Designing an antibody against a bacterial HicB family protein

This site poses a mixed chemical problem. Acidic side chains crowd the target's strands and loops, with hydrophobic ones among them, and a neighbouring helical surface interleaves nonpolar and polar groups. An antibody Fv must fit the nonpolar patches without burying charges unpartnered. Every structure here, and every gain, loss or tie, is a computed estimate rather than a measurement.

Target: MSFTAVYEPAAEGGFTCWVEEIPAAISEGDTIEEAESNLMNALKLVLECQRELSDQTRSPASLKRSLELAAA

Starting Fv: VH: DVQLVESGGGLVQPGGSRKLSCAASGFTFRTSFMHWVRQAPEKGLEWVAYIWNGTDTEYYADTVKGRFTISRDNPKNTLFLQMTSLRSEDTAMYYCARMNLFVVVFKRSREVWGAGTTVTVSS VL: DIQLTQSPASLAVSLGQRVTISCRASESVTLLDHNFLQWYQQKPGQPPKLLIYAASNLASGVPARFSGSGSGTDFSLNIHPVEEDDIAMYFCQQDLLFSITFGGGTKLEIK

Computed backbone of the complex, before any changes:
């Protein structure tokens, strides 16, 4: 499974970028290469923030299991 | 040029309602995290709410949850804050801001703040 | 919500001196070695301005005499040498876990 990065020239210069599947992962850069590097870091942080938030709000009675999607 | 302009403030009675607007220009609005931050007279900053890409992406401070609604009109580059059940402690300067979360490396700050609009809740 | 406690609440210093402002979080604001902690400056009659992001990174256009440090729950903003233009309120801010809080602020004056 992979994610889709979208890059768009920004009105203020450089590029704005985001992950189509996880829109909260938004970043920017002066070049596409810089924007991509920043976006990879933002995506990792967004996913970890979501996991941590789930850990904090989950009922003590809840059960957690790992899910793995089959490779395409 | 990058600009945020708030409007819609004014005097309102307790229990009343007010809708604030923020007009954005000079940056890509639809992909920006947009915020309302308020500051009571001679007090510190209090984050109110943000929205990041339309419906179901809104987050609110506990102090306003259930009373305030943040929304955006991306085609019109406009952010809104609908306030209801206003209380005296809601009296503040309300700032509109563009503020991206999850910033790891930032060669250029693209954070933008408006000059604010004042809401006064008084009998 | 994560509470941020700033100290001191106010201070007055002479030009050229060093100022250190502290921000303590009620719980860690560090995740994956990223510090979700910013510093803002607000001059009288103006909106806030970002100074430092992710604890230690200087925002664009901010003079090098500003610096930030810390991790976990304890963070500091340092100004050296202090100049007259630095008269302002200073706020720390955290944005961990999709929530945002600000510290209570620190008023800096020149005596």
């Amino acid at each position: 499974m992979s994610f889709t990065a979208v890059y768009e020239p920004a009105a203020e210069g450089g590029f704005t970028c985001w992950v189509e599947e996880i829109p909260a992962a938004i970043s920017e850069g002066d070049t596409i290469e810089e924007a991509e590097s920043n976006l990879m870091n933002a995506l990792k942080l967004v996913l970890e923030c979501q996991r941590e938030l789930s850990d904090q709000t989950r009922s003590p009675a809840s059960l957690k299991r790992s899910l793995e999607l089959a490779a395409a | 040029d990058v600009q945020l302009v708030e409007s819609g403030g004014g005097l309102v009675q307790p229990g009343g309602s007010r809708k604030l607007s923020c007009a954005a220009s000079g940056f890509t609005f639809r992909t920006s995290f947009m915020h309302w931050v308020r500051q009571a007279p001679e007090k510190g900053l209090e984050w109110v709410a943000y929205i990041w890409n339309g419906t179901d992406t809104e987050y609110y401070a506990d102090t306003v949850k259930g009373r305030f609604t943040i929304s955006r009109d991306n085609p019109k580059n406009t952010l809104f804050l609908q306030m209801t059940s206003l209380r005296s402690e809601d009296t503040a300067m309300y700032y509109c801001a563009r503020m991206n979360l999850f910033v790891v490396v930032f060669k250029r700050s693209r954070e933008v703040w408006g000059a604010g609009t004042t809401v006064t809740v008084s009998s | 919500d994560i509470q941020l406690t700033q100290s001191p609440a106010s201070l007055a210093v002479s030009l050229g001196q060093r100022v250190t402002i502290s921000c303590r979080a009620s719980e860690s604001v560090t995740l994956l070695d990223h510090n979700f902690l910013q510093w803002y400056q607000q001059k009288p009659g103006q909106p806030p301005k970002l100074l430092i992001y992710a604890a230690s990174n200087l925002a664009s256009g901010v003079p090098a005499r500003f610096s930030g440090s810390g991790s976990g729950t304890d963070f500091s903003l340092n100004i050296h040498p202090v100049e007259e233009d630095d008269i302002a309120m200073y706020f720390c801010q955290q944005d961990l876990l999709f929530s945002i809080t600000f510290g209570g602020g620190t008023k800096l004056e020149i005596k």

Numbering runs sequentially along each chain. Each mutant is built on and compared with the baseline, the best design so far.

1. Q: Heavy-chain G26R changes a CDR-H1 glycine that grazes target A11 and E12. Heavy-chain R110Y changes a CDR-H3 arginine that forms salt bridges with target E12 and E28 and hydrogen-bonds to the G13 backbone. Do they leave the target bound more firmly in the model?
A: No, far less firmly, and no reliable pose emerges. Tyrosine cannot supply arginine's positive charge, a plausible cost in this acidic patch, though G26R may contribute.

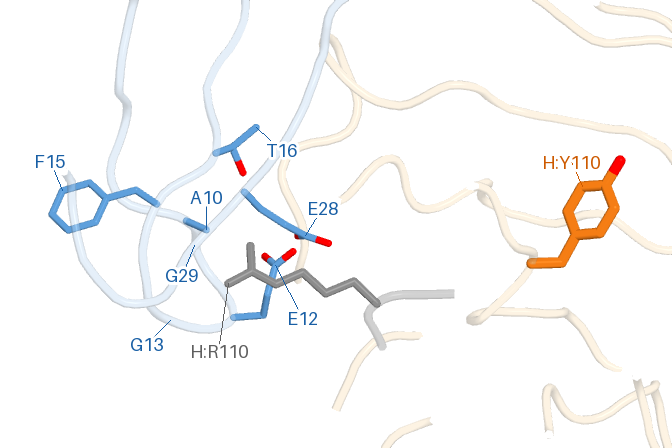
Heavy-chain R110Y overlaid on the baseline pose near target E12, G13 and E28, with the old side chain gray, the new one orange and the target blue. Dashes in these pictures mark polar contacts in a single prediction; the text counts only contacts that most of the models share.

2. Q: Heavy-chain W52, in CDR-H2, rests on target P23 and A24, while heavy-chain V105, in CDR-H3, just reaches target N38. Do W52R and V105G hurt or help predicted binding?
A: Neither, so the baseline stands. R52 keeps only the A24 contact, and the G105 backbone hydrogen-bonds to N38. A small loss and a small gain may cancel.

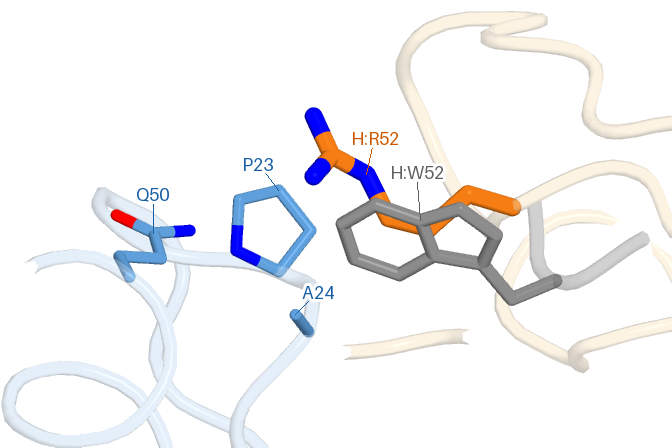
Heavy-chain W52R beside target P23, A24 and Q50.

3. Q: Heavy-chain V105L enlarges the valine near target N38, and heavy-chain R110L replaces the partner of target E12, G13 and E28. Is this a predicted upgrade?
A: No, it is a large downgrade, with no dependable pose. Leucine's side chain offers neither charge nor hydrogen bonds, which points to position 110, although V105L is not tested separately.

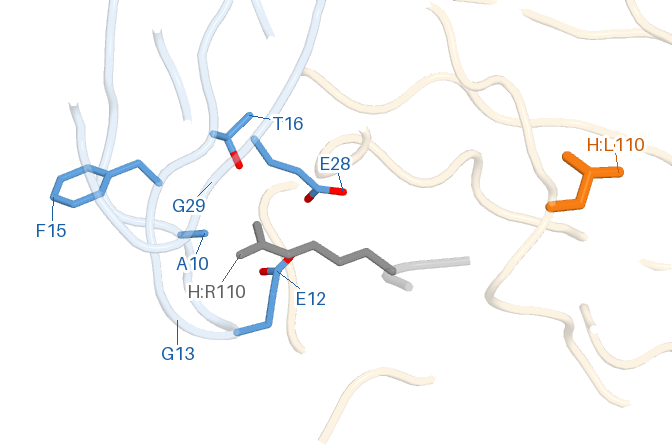
Heavy-chain R110L overlaid on the baseline pose near target E12, G13 and E28.

4. Q: Light-chain L31H changes a CDR-L1 leucine lying against target E48 and C49. Light-chain L97Q changes a CDR-L3 leucine against target C49 and E52. Would dropping this mutant mean missing a better predicted binder?
A: No, drop it; computed binding declines and the pose is uncertain. Both replacements are more polar, and probably make poorer cover for the helix around C49.

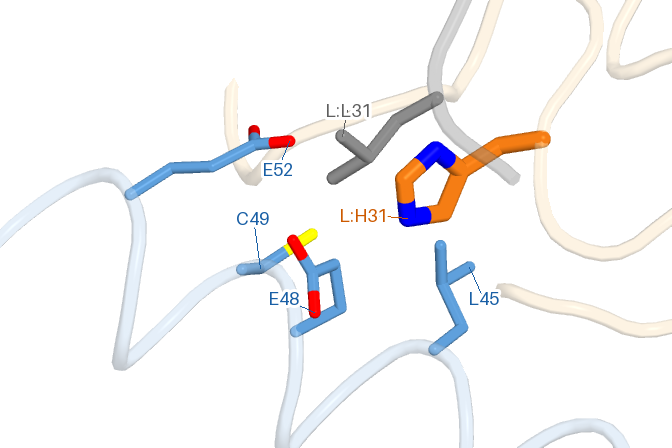
Light-chain L31H near target L45, E48, C49 and E52.

5. Q: Heavy-chain K107, in CDR-H3, forms a salt bridge with target E34, and light-chain H34, in CDR-L1, touches target L45. With heavy-chain K107W and light-chain H34L, is modelled binding tighter or looser?
A: Looser. W107 only skims E34, while L34 still meets L45. Heavy-chain T28 gains a backbone hydrogen bond to target E12, but heavy-chain V104 loses target N41 and light-chain F36 loses target C49. The new shapes may unsettle nearby packing.

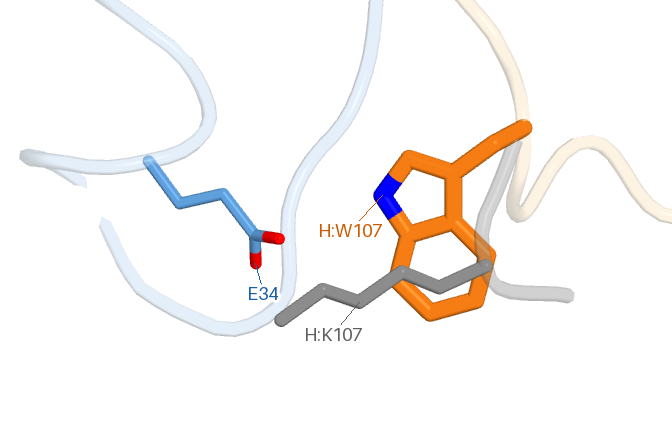
Heavy-chain K107W near target E34, with the old binder overlaid on the new pose.

6. Q: Heavy-chain F102, in CDR-H3, sits against target L45, V46 and C49, and heavy-chain R110 pairs with target E12 and E28. Does the mutant with F102I and R110L lose or gain predicted affinity?
A: It loses a great deal, and its placement is unresolved. Isoleucine may fill the hydrophobic patch less well than a ring, but the missing arginine could suffice as an explanation.

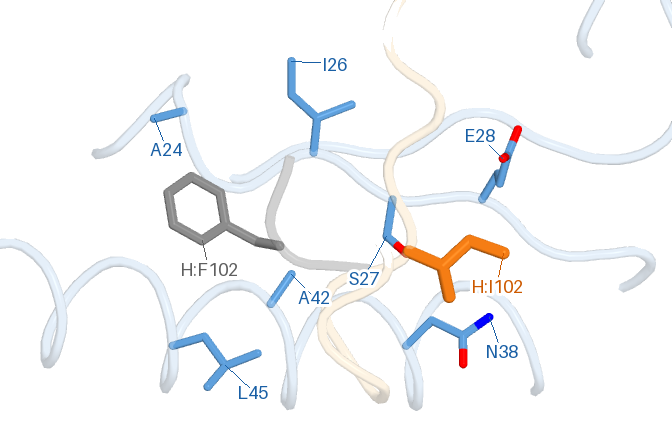
Heavy-chain F102I overlaid on the baseline pose near target A24, I26, A42 and L45.

7. Q: Heavy-chain V105S changes the valine that brushes target N38. Light-chain F98H changes a CDR-L3 ring nestled against target C49 and Q50. Is the target expected to be held more firmly?
A: No, less firmly. S105 makes only a glancing contact with target E28, as does H98 with target L53. Losing the phenylalanine's fit against the helix seems the likelier cause, since V105 contributes little contact.

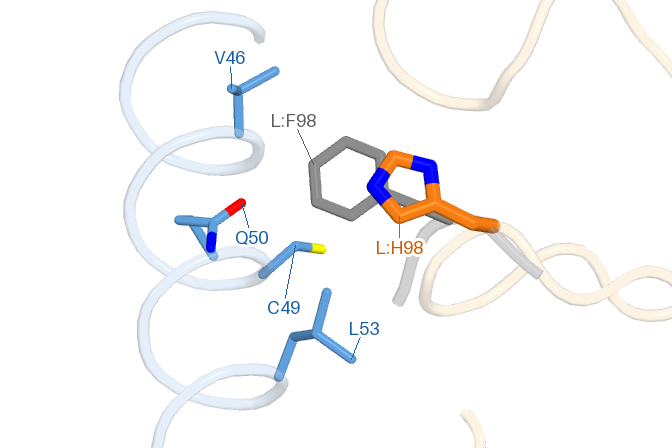
Light-chain F98H near target V46, C49, Q50 and L53.

8. Q: In CDR-H1, heavy-chain T31 leans on target W18, while heavy-chain S32 has no consistent partner. Do T31I and S32H hurt or help computed binding?
A: They help, and both enter the baseline. I31 spans target T16 and W18, and H32 lightly meets target T16 and I26. Heavy-chain V2 and T28 also pick up target E12 and E8, respectively. The larger side chains probably cover the strand surface better, though their shares cannot be separated.

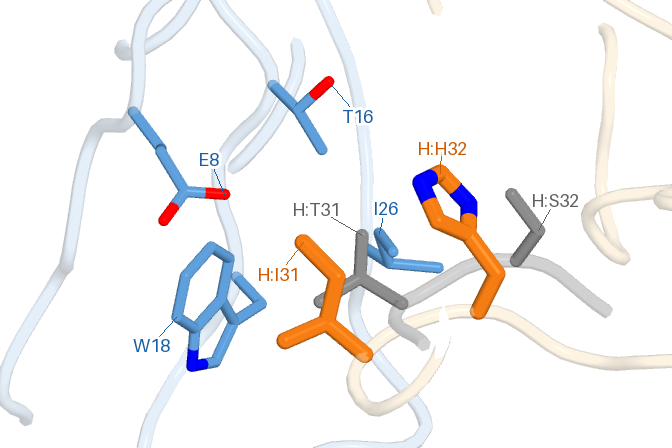
Heavy-chain T31I and S32H beside target E8, T16, W18 and I26.

9. Q: Heavy-chain I31E changes the isoleucine on target T16 and W18. Heavy-chain F106G removes a CDR-H3 ring that now lies against target N38. Is this an upgrade in predicted binding?
A: No, it is a downgrade. E31 keeps W18 but brings negative charge close to target E8. G106 scarcely reaches target E34, although heavy-chain V104 gains target A42. Repulsion and the missing ring could both matter.

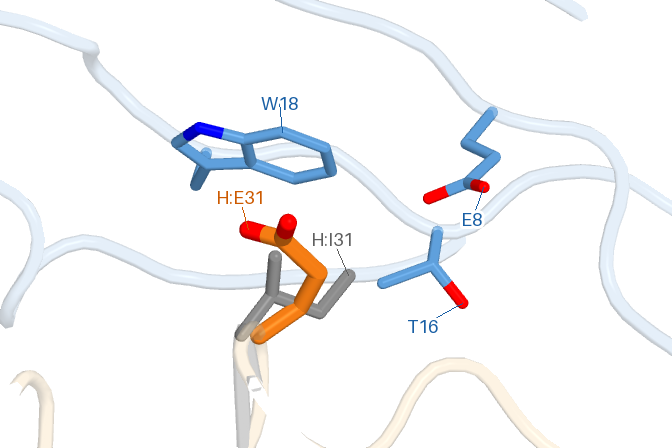
Heavy-chain I31E near target E8, T16 and W18.

10. Q: Heavy-chain I31F changes the residue on target T16 and W18, and light-chain F98E the one on target C49 and Q50. Would discarding this mutant cost us a better predicted binder?
A: No; computed binding falls sharply, without a trustworthy pose. Glutamate is an unlikely substitute for a ring packed on the helix, and phenylalanine may be too bulky at 31.

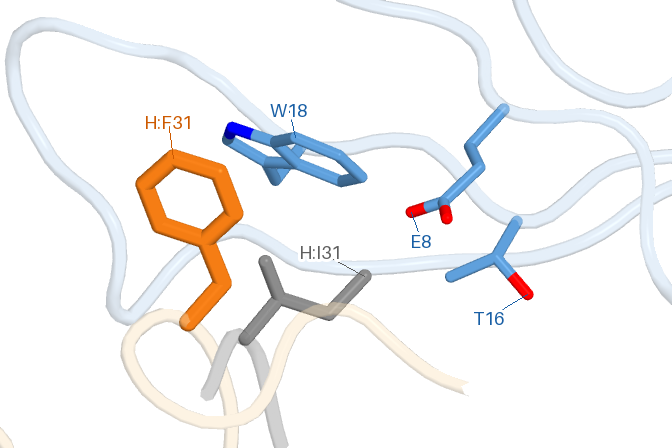
Heavy-chain I31F near target E8, T16 and W18.

11. Q: Heavy-chain I31K puts a charge at the contact with target T16 and W18. Heavy-chain R110Y replaces the arginine holding target E28 and the G13 backbone. Is binding predicted to be tighter or looser?
A: Much looser, and the model cannot settle on a pose. Every mutant lacking R110 fares this way, so the result says little about lysine at 31.

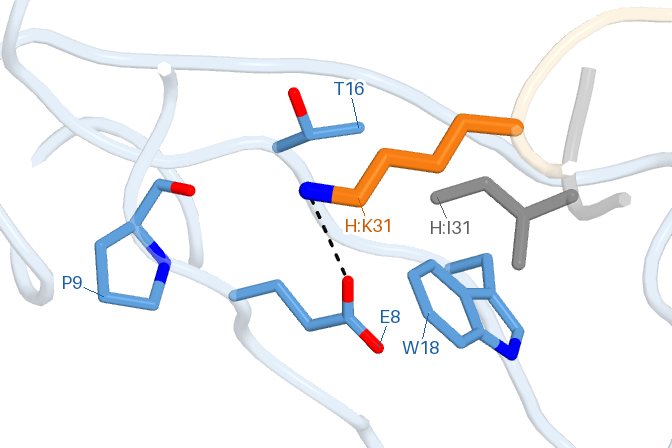
Heavy-chain I31K near target E8, P9, T16 and W18.

12. Q: In CDR-H3, heavy-chain N100 contacts target I26, and heavy-chain F106 contacts target N38. With N100Q and F106H, is computed affinity lost or gained?
A: Neither, and the baseline stays. Q100 retains I26, while H106 merely brushes target E28. The longer amide seems to do the same job, and the ring's contact with N38 appears dispensable.

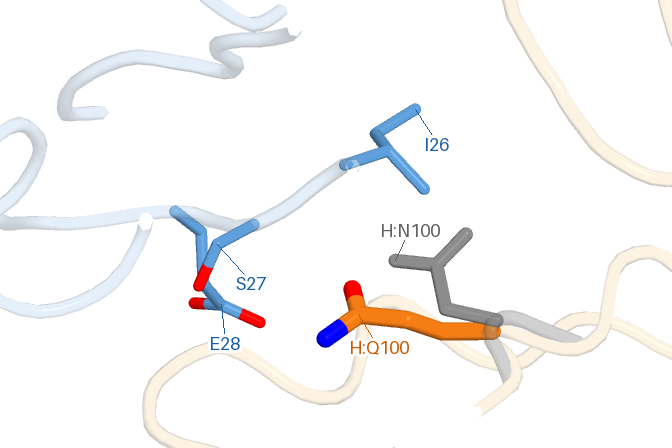
Heavy-chain N100Q beside target I26, S27 and E28.

13. Q: Heavy-chain S109, in CDR-H3, has no stable contact, and light-chain L96, in CDR-L3, grazes target C49. Do heavy-chain S109R and light-chain L96Y leave the target more firmly bound in the model?
A: Yes, more firmly, and both join the baseline. R109 only just reaches target E12, and Y96 target E52. Meanwhile heavy-chain I31 loses target T16 and light-chain L32 loses target L45. These contacts do not explain the gain, though added positive charge may suit the acidic surroundings.

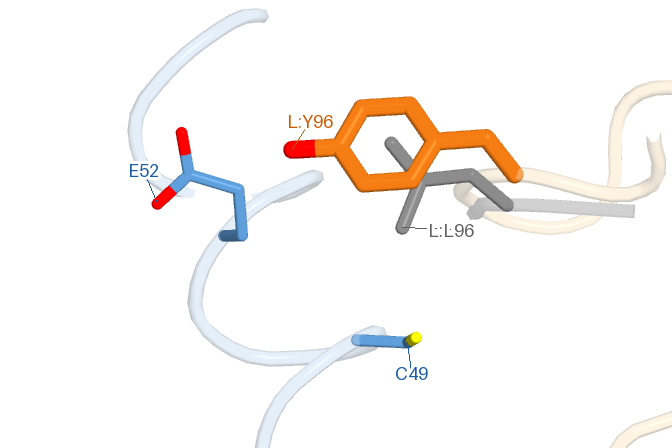
Light-chain L96Y near target C49 and E52.

14. Q: Heavy-chain I31T restores threonine where isoleucine now touches target W18 and I26. Heavy-chain V104I enlarges a CDR-H3 valine resting on target N41. Does this hurt or help predicted binding?
A: It hurts. T31 keeps W18 but loses I26, while I104 adds target L45 to its N41 contact. Reduced hydrophobic cover at 31 would agree with mutant 8, although V104I could also be responsible.

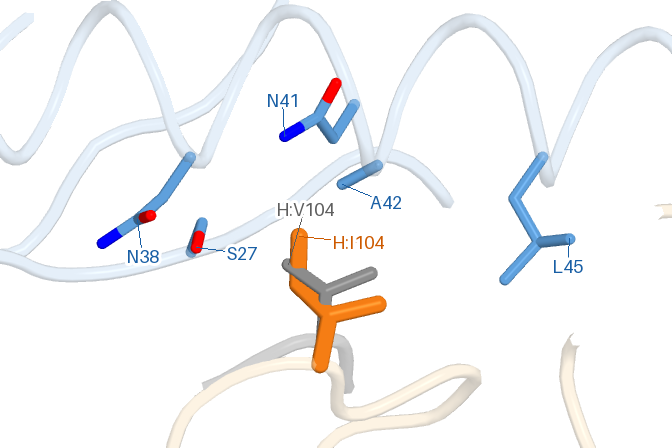
Heavy-chain V104I near target N38, N41, A42 and L45.

15. Q: In CDR-H1, heavy-chain G26 and R30 now make only faint contact, with target A11 and W18 respectively. Are G26V and R30N a predicted upgrade?
A: No, they are a sideways move and are not kept. V26 still skims A11, N30 has no lasting partner, and light-chain F98 gains target A24. Both replaced positions seem peripheral in this baseline.

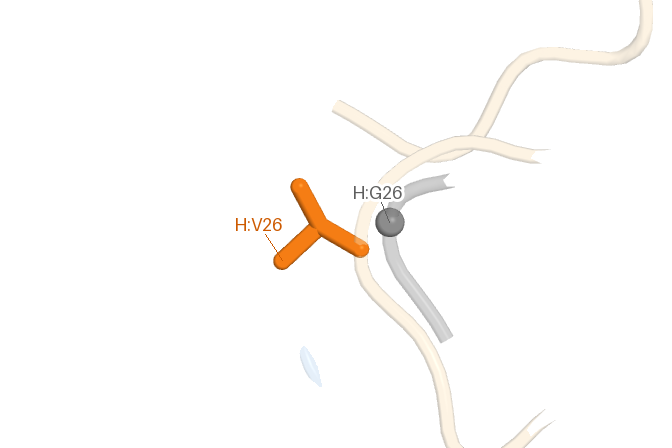
Heavy-chain G26V, with no target residue close enough to be drawn.

16. Q: Heavy-chain K107 now forms salt bridges with target D30 and E34 and a backbone hydrogen bond to E28. Light-chain L31 lies along target E48, C49 and E52. Would skipping heavy-chain K107S with light-chain L31F mean missing a better predicted binder?
A: No, it is expected to bind about the same, so the baseline holds. S107 only brushes target E28 and N38, F31 keeps the leucine's contacts, and light-chain L32 regains target L45. Either the lysine's salt bridges matter little or the light-chain packing compensates.

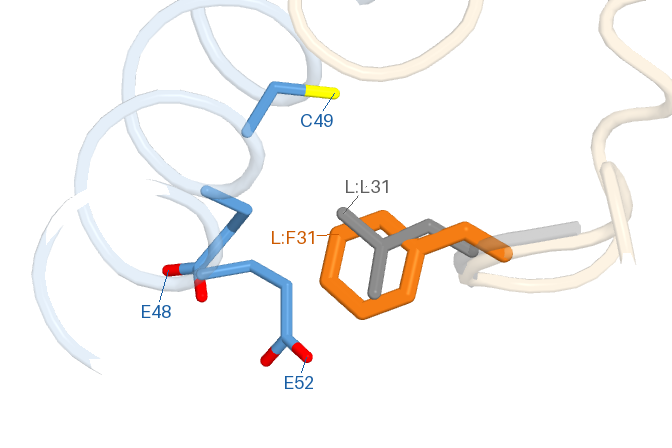
Light-chain L31F beside target E48, C49 and E52.

17. Q: Heavy-chain F102 fits against target A24, L45, V46 and C49, and light-chain F98 against target Q50. With heavy-chain F102T and light-chain F98A, is modelled binding tighter or looser?
A: Far looser. T102 hardly reaches L45, A98 has no regular contact, and target N41 passes from heavy-chain V104 to V105. Removing both rings probably leaves the helix's nonpolar face poorly covered.

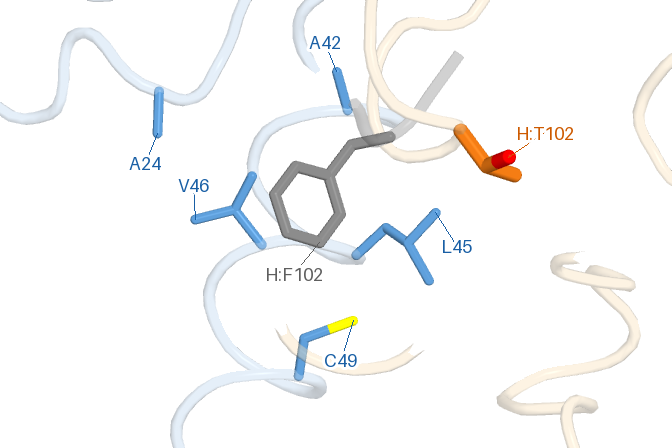
Heavy-chain F102T near target A24, A42, L45, V46 and C49.

The best design is mutant 13, carrying heavy-chain T31I, S32H and S109R and light-chain L96Y. It is predicted to bind far better than the starting Fv, with moderate confidence in the modelled interface.

Final Fv: VH: DVQLVESGGGLVQPGGSRKLSCAASGFTFRIHFMHWVRQAPEKGLEWVAYIWNGTDTEYYADTVKGRFTISRDNPKNTLFLQMTSLRSEDTAMYYCARMNLFVVVFKRRREVWGAGTTVTVSS VL: DIQLTQSPASLAVSLGQRVTISCRASESVTLLDHNFLQWYQQKPGQPPKLLIYAASNLASGVPARFSGSGSGTDFSLNIHPVEEDDIAMYFCQQDYLFSITFGGGTKLEIK

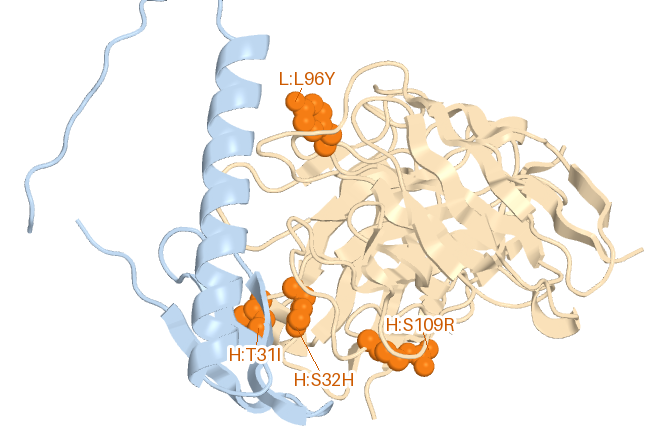
The final complex, with the target pale blue, the binder pale orange and side chains that differ from the start as orange spheres.

What does this target want? Since replacements come in pairs, each positional preference is an inference. At the acidic patch around target E12, E28 and D30, the predictions favor arginine, most clearly at heavy-chain 110, with heavy-chain R98 and R108 supplying further salt bridges. On the helix around target L45, V46, C49 and Q50, they favor phenylalanine at heavy-chain 102 and light-chain 98, flanked by nonpolar side chains at light-chain 31 and 97. Over target W18 and I26, they favor a medium-sized hydrophobic residue, isoleucine, at heavy-chain 31, with histidine beside it. Arginine at heavy-chain 109 and tyrosine at light-chain 96 are favored together, for unclear reasons.

The predictions argue against removing heavy-chain R110, placing an acid near target E8, or making the helix-facing side chains smaller or more polar.